# Fitting a minibinder to the helical face of KhpA

The surface this binder covered lay mostly on the helices of KhpA, an RNA-binding protein from Anaerococcus. It combined hydrophobic side chains and glutamates near the N-terminus with a more polar helical stretch and the loop leading into it.

Target sequence, which may be one domain of the protein: MKELVETIVKELVKEKDQVEIEESRNDGEVNIIIHVAESDKGRVIGVRGNIINSIRTIARSAAIKENVKVNIKI

Starting minibinder, 86 residues: QIRLRLSEDVEFVFDSFEGAYEVARAFYIAFRFLASKQEGTKKLIKRMRKMFKFIEKLLKSGKGKKLLHKKLQNFMKEALKQIRSF

In silico complex, binder last:
């Protein structure tokens, strides 16, 4: 999960070296925290939140077989 | 205003074709990564096909900036070709 999210985020930002993805797993939940440079937050959120919501949809689609709830914050 | 509904719980609202292109590109990046890992991507591929078909229909029926419109068409053609090989 972390690697998938990291790959997407790094393609969206200017400061690729400041990208850090935290992943934690608790009983049927996967929690992802996206860290990027302050100047790159808008690129990851996107207009109307469309980009961050795309990332959420992608992660949840990829996690179907795991039967986990995916939460993503930035 | 352009609406793309992937499921009962997943809907995107775009103000422009540029917004649609950004979302399509995010999904394609994910597809390429998961395919390179040979992981199960069936659900993601289904959603991507639905999204790409919707955007293709919008391009045929709508008006936008000619350059962006062409770029999006070329991207969609390439992406659909790659997806069909899986």

All structures and binding effects here were computed rather than measured, so they could be mistaken. Each variant made one change to the best binder so far, which I call the template.

## The binder's first helix

Against KhpA, the F27I variant was predicted to be a far better binder than the starting template. Binder F27 had lain across target S54, T57 and I58, whereas isoleucine touched only I58. Binder V23 now reached target S54, and binder F12 and L80 reached target T57, although the binder's second strand lost contacts with target N50 and N53. The smaller side chain may have let its neighbours settle differently in this setting. F27I was carried forward.

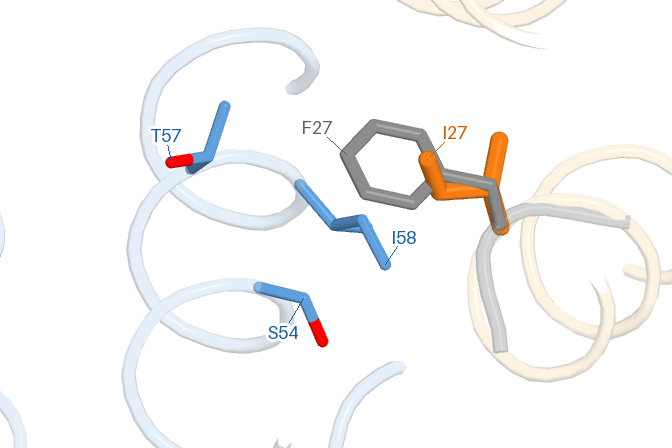
F27I beside target S54, T57 and I58, with the old side chain in gray, the new one in orange and target residues in blue. Dashes in these pictures mark polar contacts in a single prediction; only those that persist from model to model count as bonds in the text.

With G19D in place, the template was expected to be outperformed by a wide margin. The glycine had only grazed target N50, while aspartate rested against V47 in the target's loop, and binder F12 regained target N53. A side chain here probably extended the interface onto the loop. Its negative charge might also have suited the neighbouring target R48, though no salt bridge between them appeared. G19D joined the template.

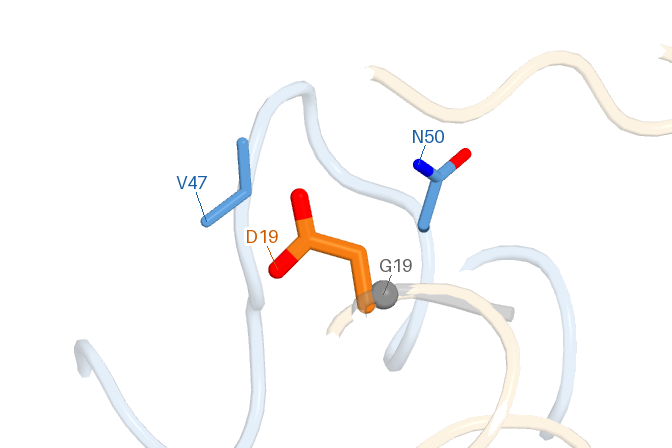
G19D with target V47 and N50.

## The second strand and the target's loop

The V13K variant, modelled in complex with KhpA, seemed a weaker binder. In the current template, the backbone of binder V13 was again hydrogen-bonded to target N50, but lysine made no lasting contact. Valine's branched side chain favors strand geometry, so it may have helped by holding the backbone in position. The template kept valine.

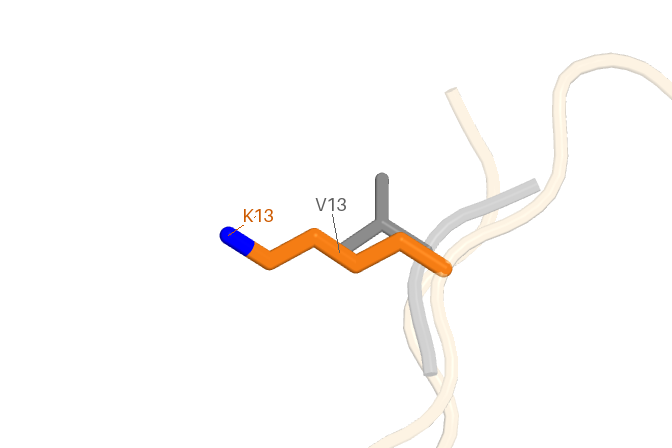
V13K, with no target residue close enough to be drawn.

The model said D15W greatly weakened the interface. Binder D15, in the loop after the strand, had formed a salt bridge with target R48. Tryptophan touched both V47 and R48 on the target but could not pair with the charge, and binder V10 and A30 also lost contacts. Extra bulk was apparently a poor substitute for the ion pair, and aspartate stayed.

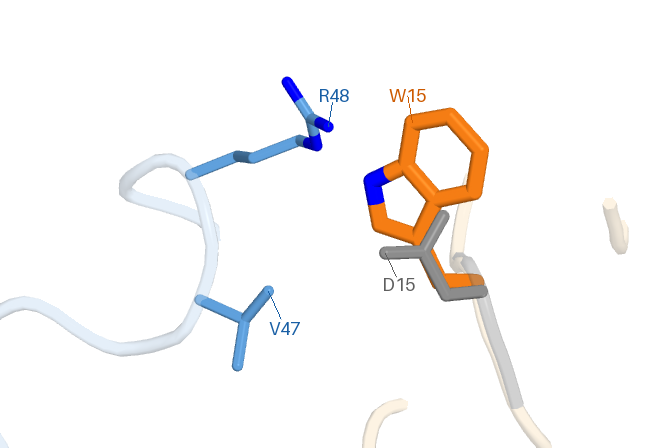
D15W next to target V47 and R48.

## Along the target's N-terminal helix

As I read the prediction, F33Y was a large loss for binding. Binder F33, on the first helix, sat against target E3, L4 and T7, and tyrosine kept the same partners, so those contacts did not explain the result. One possibility is that the added hydroxyl was partly buried without a hydrogen bond to compensate. The change was dropped.

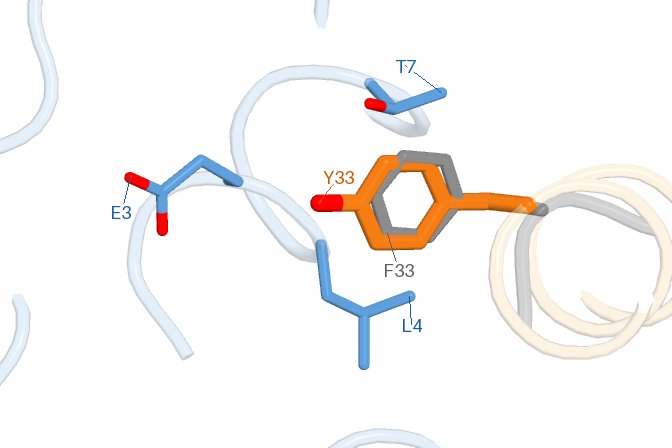
F33Y with target E3, L4 and T7.

For this target, the I29K variant was computed to be a much worse binder than the template. Binder I29, a turn earlier on the same helix, had covered target T7, I8 and E11. Lysine kept only the glutamate and formed no salt bridge with it. Losing the nonpolar fit against target I8 probably mattered more than bringing opposite charges together. Isoleucine remained.

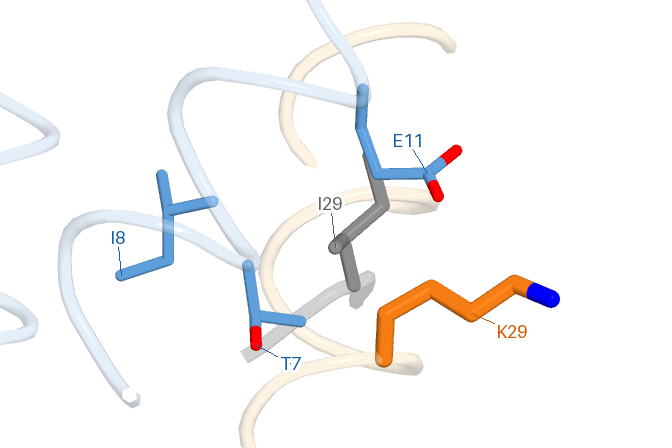
I29K alongside target T7, I8 and E11.

With A30F introduced, the template was predicted to remain by far the better binder. Binder A30, also on the first helix, had been tucked against target I8 and I58. Phenylalanine instead met target E3, L4 and T7, the whole binder shifted, and its D15 stopped packing against target R48. The likely reading is that the space between the target's helices had room for a methyl group but not a ring.

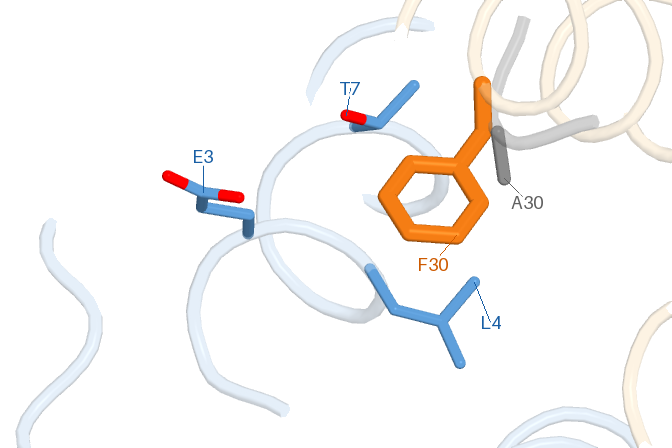
A30F near target E3, L4 and T7, with the old binder laid onto the new pose.

## Across the strand, loop and helix contacts

Modelled with the target, the F14L variant seemed about as good a binder as the template. Leucine at this strand position leaned on target N50 as phenylalanine had, which suggests that aromaticity was unnecessary. Binder L80 and R84 picked up contacts with target S61, the latter a hydrogen bond, without a clear net benefit. The template kept F14.

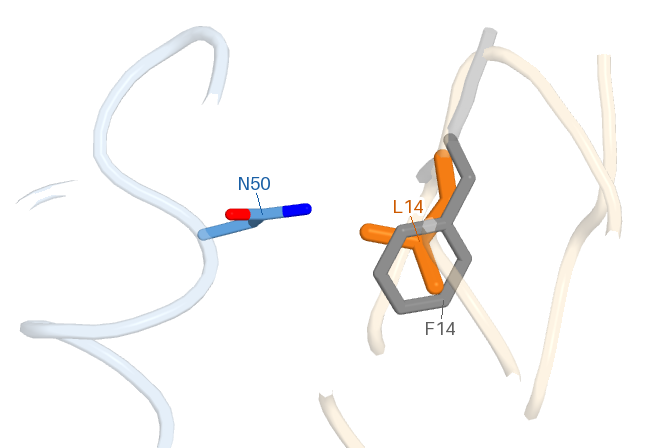
F14L beside target N50.

According to the model, F33K weakened the interface severely. Lysine formed a salt bridge with target E3 but gave up the ring's packing across target E3, L4 and T7. An ion pair at a protein surface competes with water, and this one presumably could not repay the lost nonpolar contact. The change was not kept.

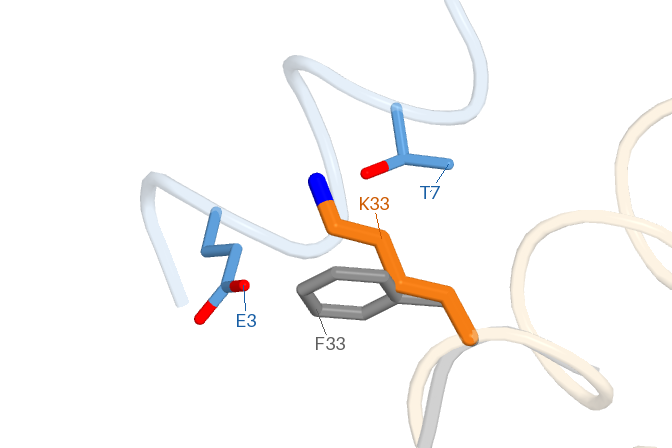
F33K with target E3 and T7, the old binder overlaid on the new pose.

The way I saw it, D15R was a heavy loss for predicted binding. Arginine touched target V47, but the salt bridge to target R48 disappeared, and binder F12 came away from target N53 and S54. Like charges probably repelled each other here. Together with the tryptophan result, this pointed to the acidic group as the useful feature of binder D15, which stayed.

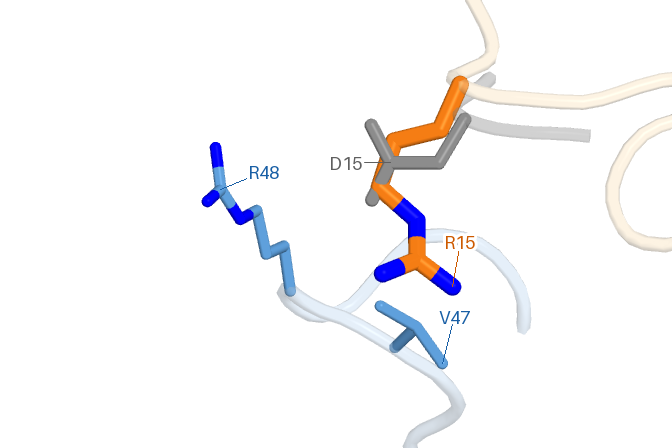
D15R with target V47 and R48.

As a partner for KhpA, the F12L variant was predicted to be far worse than the template. The ring of binder F12, on the second strand, had rested on target N53 and S54. Leucine only skimmed target S54 and T57, and binder L80 lost its hold on target T57. Leucine seemingly lacked the reach and flat face needed here, although it had sufficed at binder position 14.

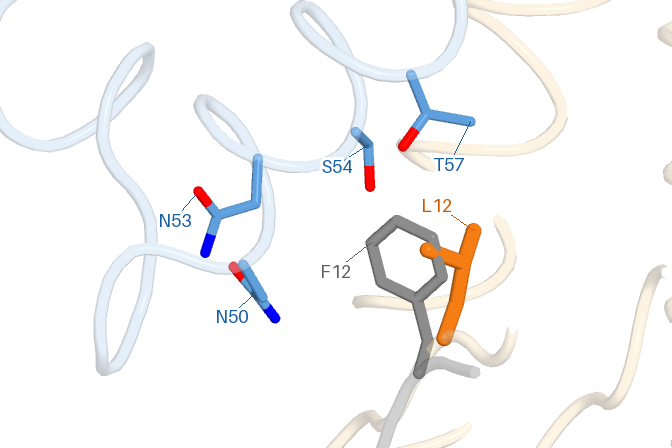
F12L among target N50, N53, S54 and T57.

If F33N went ahead, the prediction was that the template would be much the better binder. The variant had no reliably modelled placement on the target, so its contacts could not be interpreted. A short, polar asparagine would plausibly fail to replace the ring's coverage of target E3, L4 and T7.

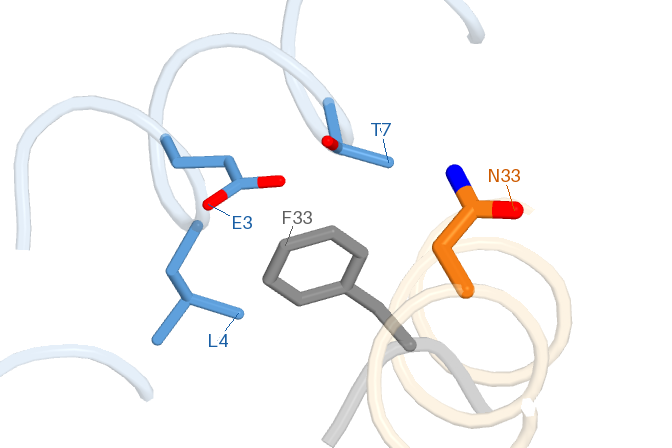
F33N shown with target E3, L4 and T7.

The F33M variant, modelled on KhpA, looked a far weaker binder. Methionine still touched target E3, L4 and T7, but packing was lost between binder F14 and target N50, and between binder D15 and target R48. Hydrophobicity alone was apparently insufficient. Taken with tyrosine, lysine and asparagine, this suggested a preference for a rigid, wholly nonpolar ring, and phenylalanine stayed.

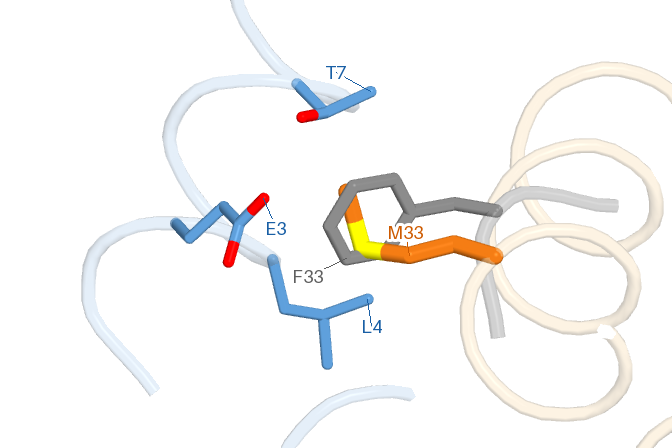
F33M beside target E3, L4 and T7.

The model had E22M weakening the interface sharply. Binder E22, on the first helix, had barely reached target I51, and methionine only brushed target L12 and I51. These faint contacts explained little. However, binder D15 and D19 lost their packing on target R48 and V47 respectively, so the cost may have come indirectly, at the target's loop. Glutamate was retained.

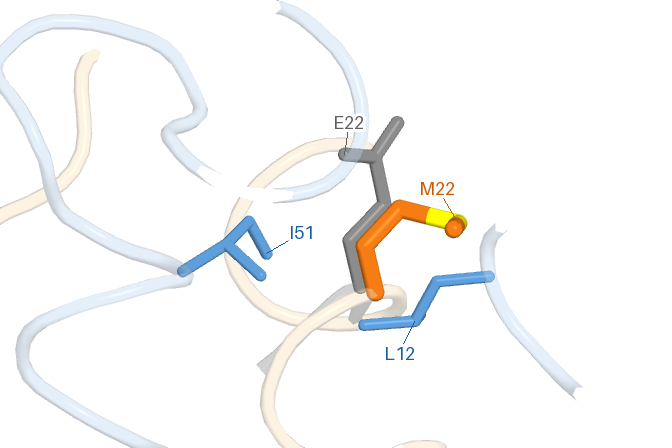
E22M near target L12 and I51.

To my eye, F14R was a major loss for computed binding. Arginine stayed against target N50 and added a hydrogen bond to its backbone, yet binder D15 and D19 again lost their packing on the target's loop. Since phenylalanine and leucine were both tolerated, a hydrophobic residue here may have helped to position that end of the binder. The template was unchanged.

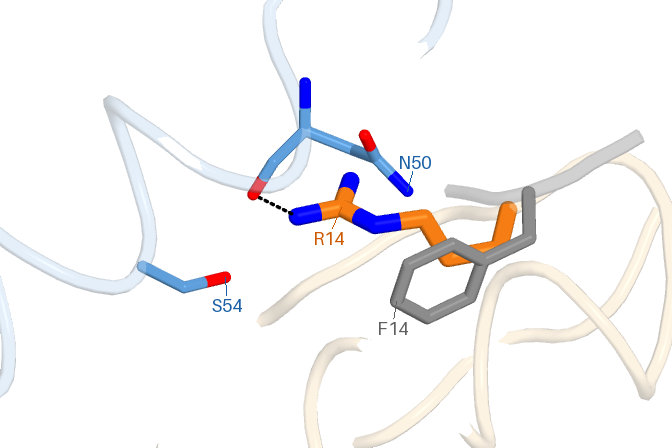
F14R with target N50 and S54.

## The binder's helices

Regarding KhpA, the R49S variant was predicted to be a better binder than the template. Neither arginine nor serine at this position on the binder's second helix made a persistent contact with the target, so the contacts offered no explanation. R49S was carried forward with F27I and G19D.

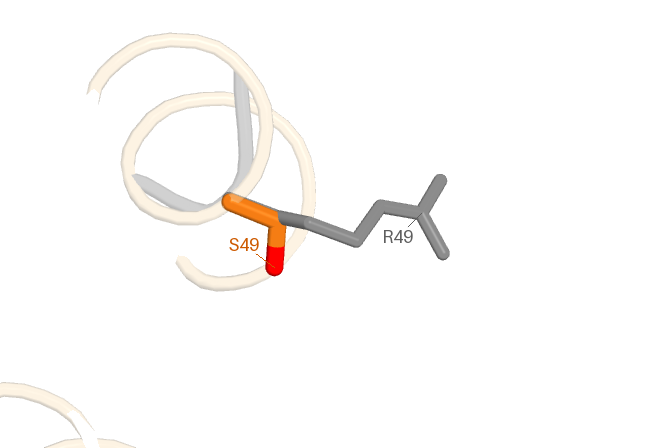
R49S, with no target residue near enough to be shown.

With I27F, which restored the original residue, the template was expected to be roughly matched as a binder. Phenylalanine touched target S54 as well as I58, while binder F12, L34 and L80 lost contact with target N50, L4 and T57 respectively. The large early advantage of isoleucine therefore seemed to depend on the surrounding sequence, which now included G19D and R49S. The template kept isoleucine.

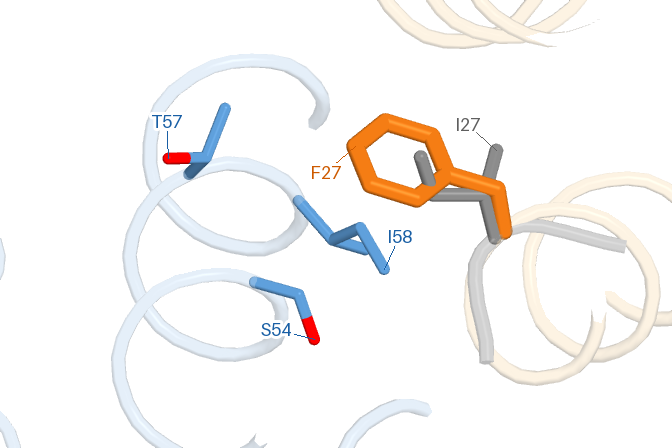
I27F with target S54, T57 and I58.

## The interface as a whole

The best design was F27I/G19D/R49S, predicted to bind far better than the start, with a confidently modelled interface.

Final sequence: QIRLRLSEDVEFVFDSFEDAYEVARAIYIAFRFLASKQEGTKKLIKRMSKMFKFIEKLLKSGKGKKLLHKKLQNFMKEALKQIRSF

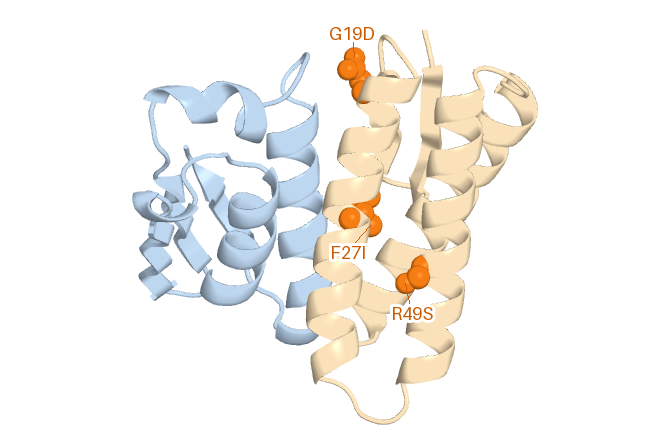
The whole final complex, with the target in pale blue, the binder in pale orange and the side chains changed by F27I/G19D/R49S as orange spheres.

The predictions favored a binder whose first helix laid closely fitted nonpolar side chains against the target's helices. That meant phenylalanine at 33 over target E3, L4 and T7, isoleucine at 29 over target T7, I8 and E11, and a small alanine at 30 against target I8 and I58. Binder position 27 accepted isoleucine or phenylalanine in the final setting.

On the binder's strand, they favored an aromatic ring at 12, a strand-forming valine at 13 and a hydrophobic residue at 14. Facing the target's loop, they favored aspartate at 15 to pair with target R48, and aspartate over glycine at 19. Binder E22 and S49 were also preferred, for unclear reasons. Binder K37 paired with target E3, and the binder's third helix covered the target from T57 to K65, but no variant changed those binder residues.

The changes to avoid, on these predictions, were bulk at binder position 30, positive charge at 13, 14 or 29, loss of the acid at 15 or 22, and replacement of the phenylalanines at 12 and 33, even with similar side chains.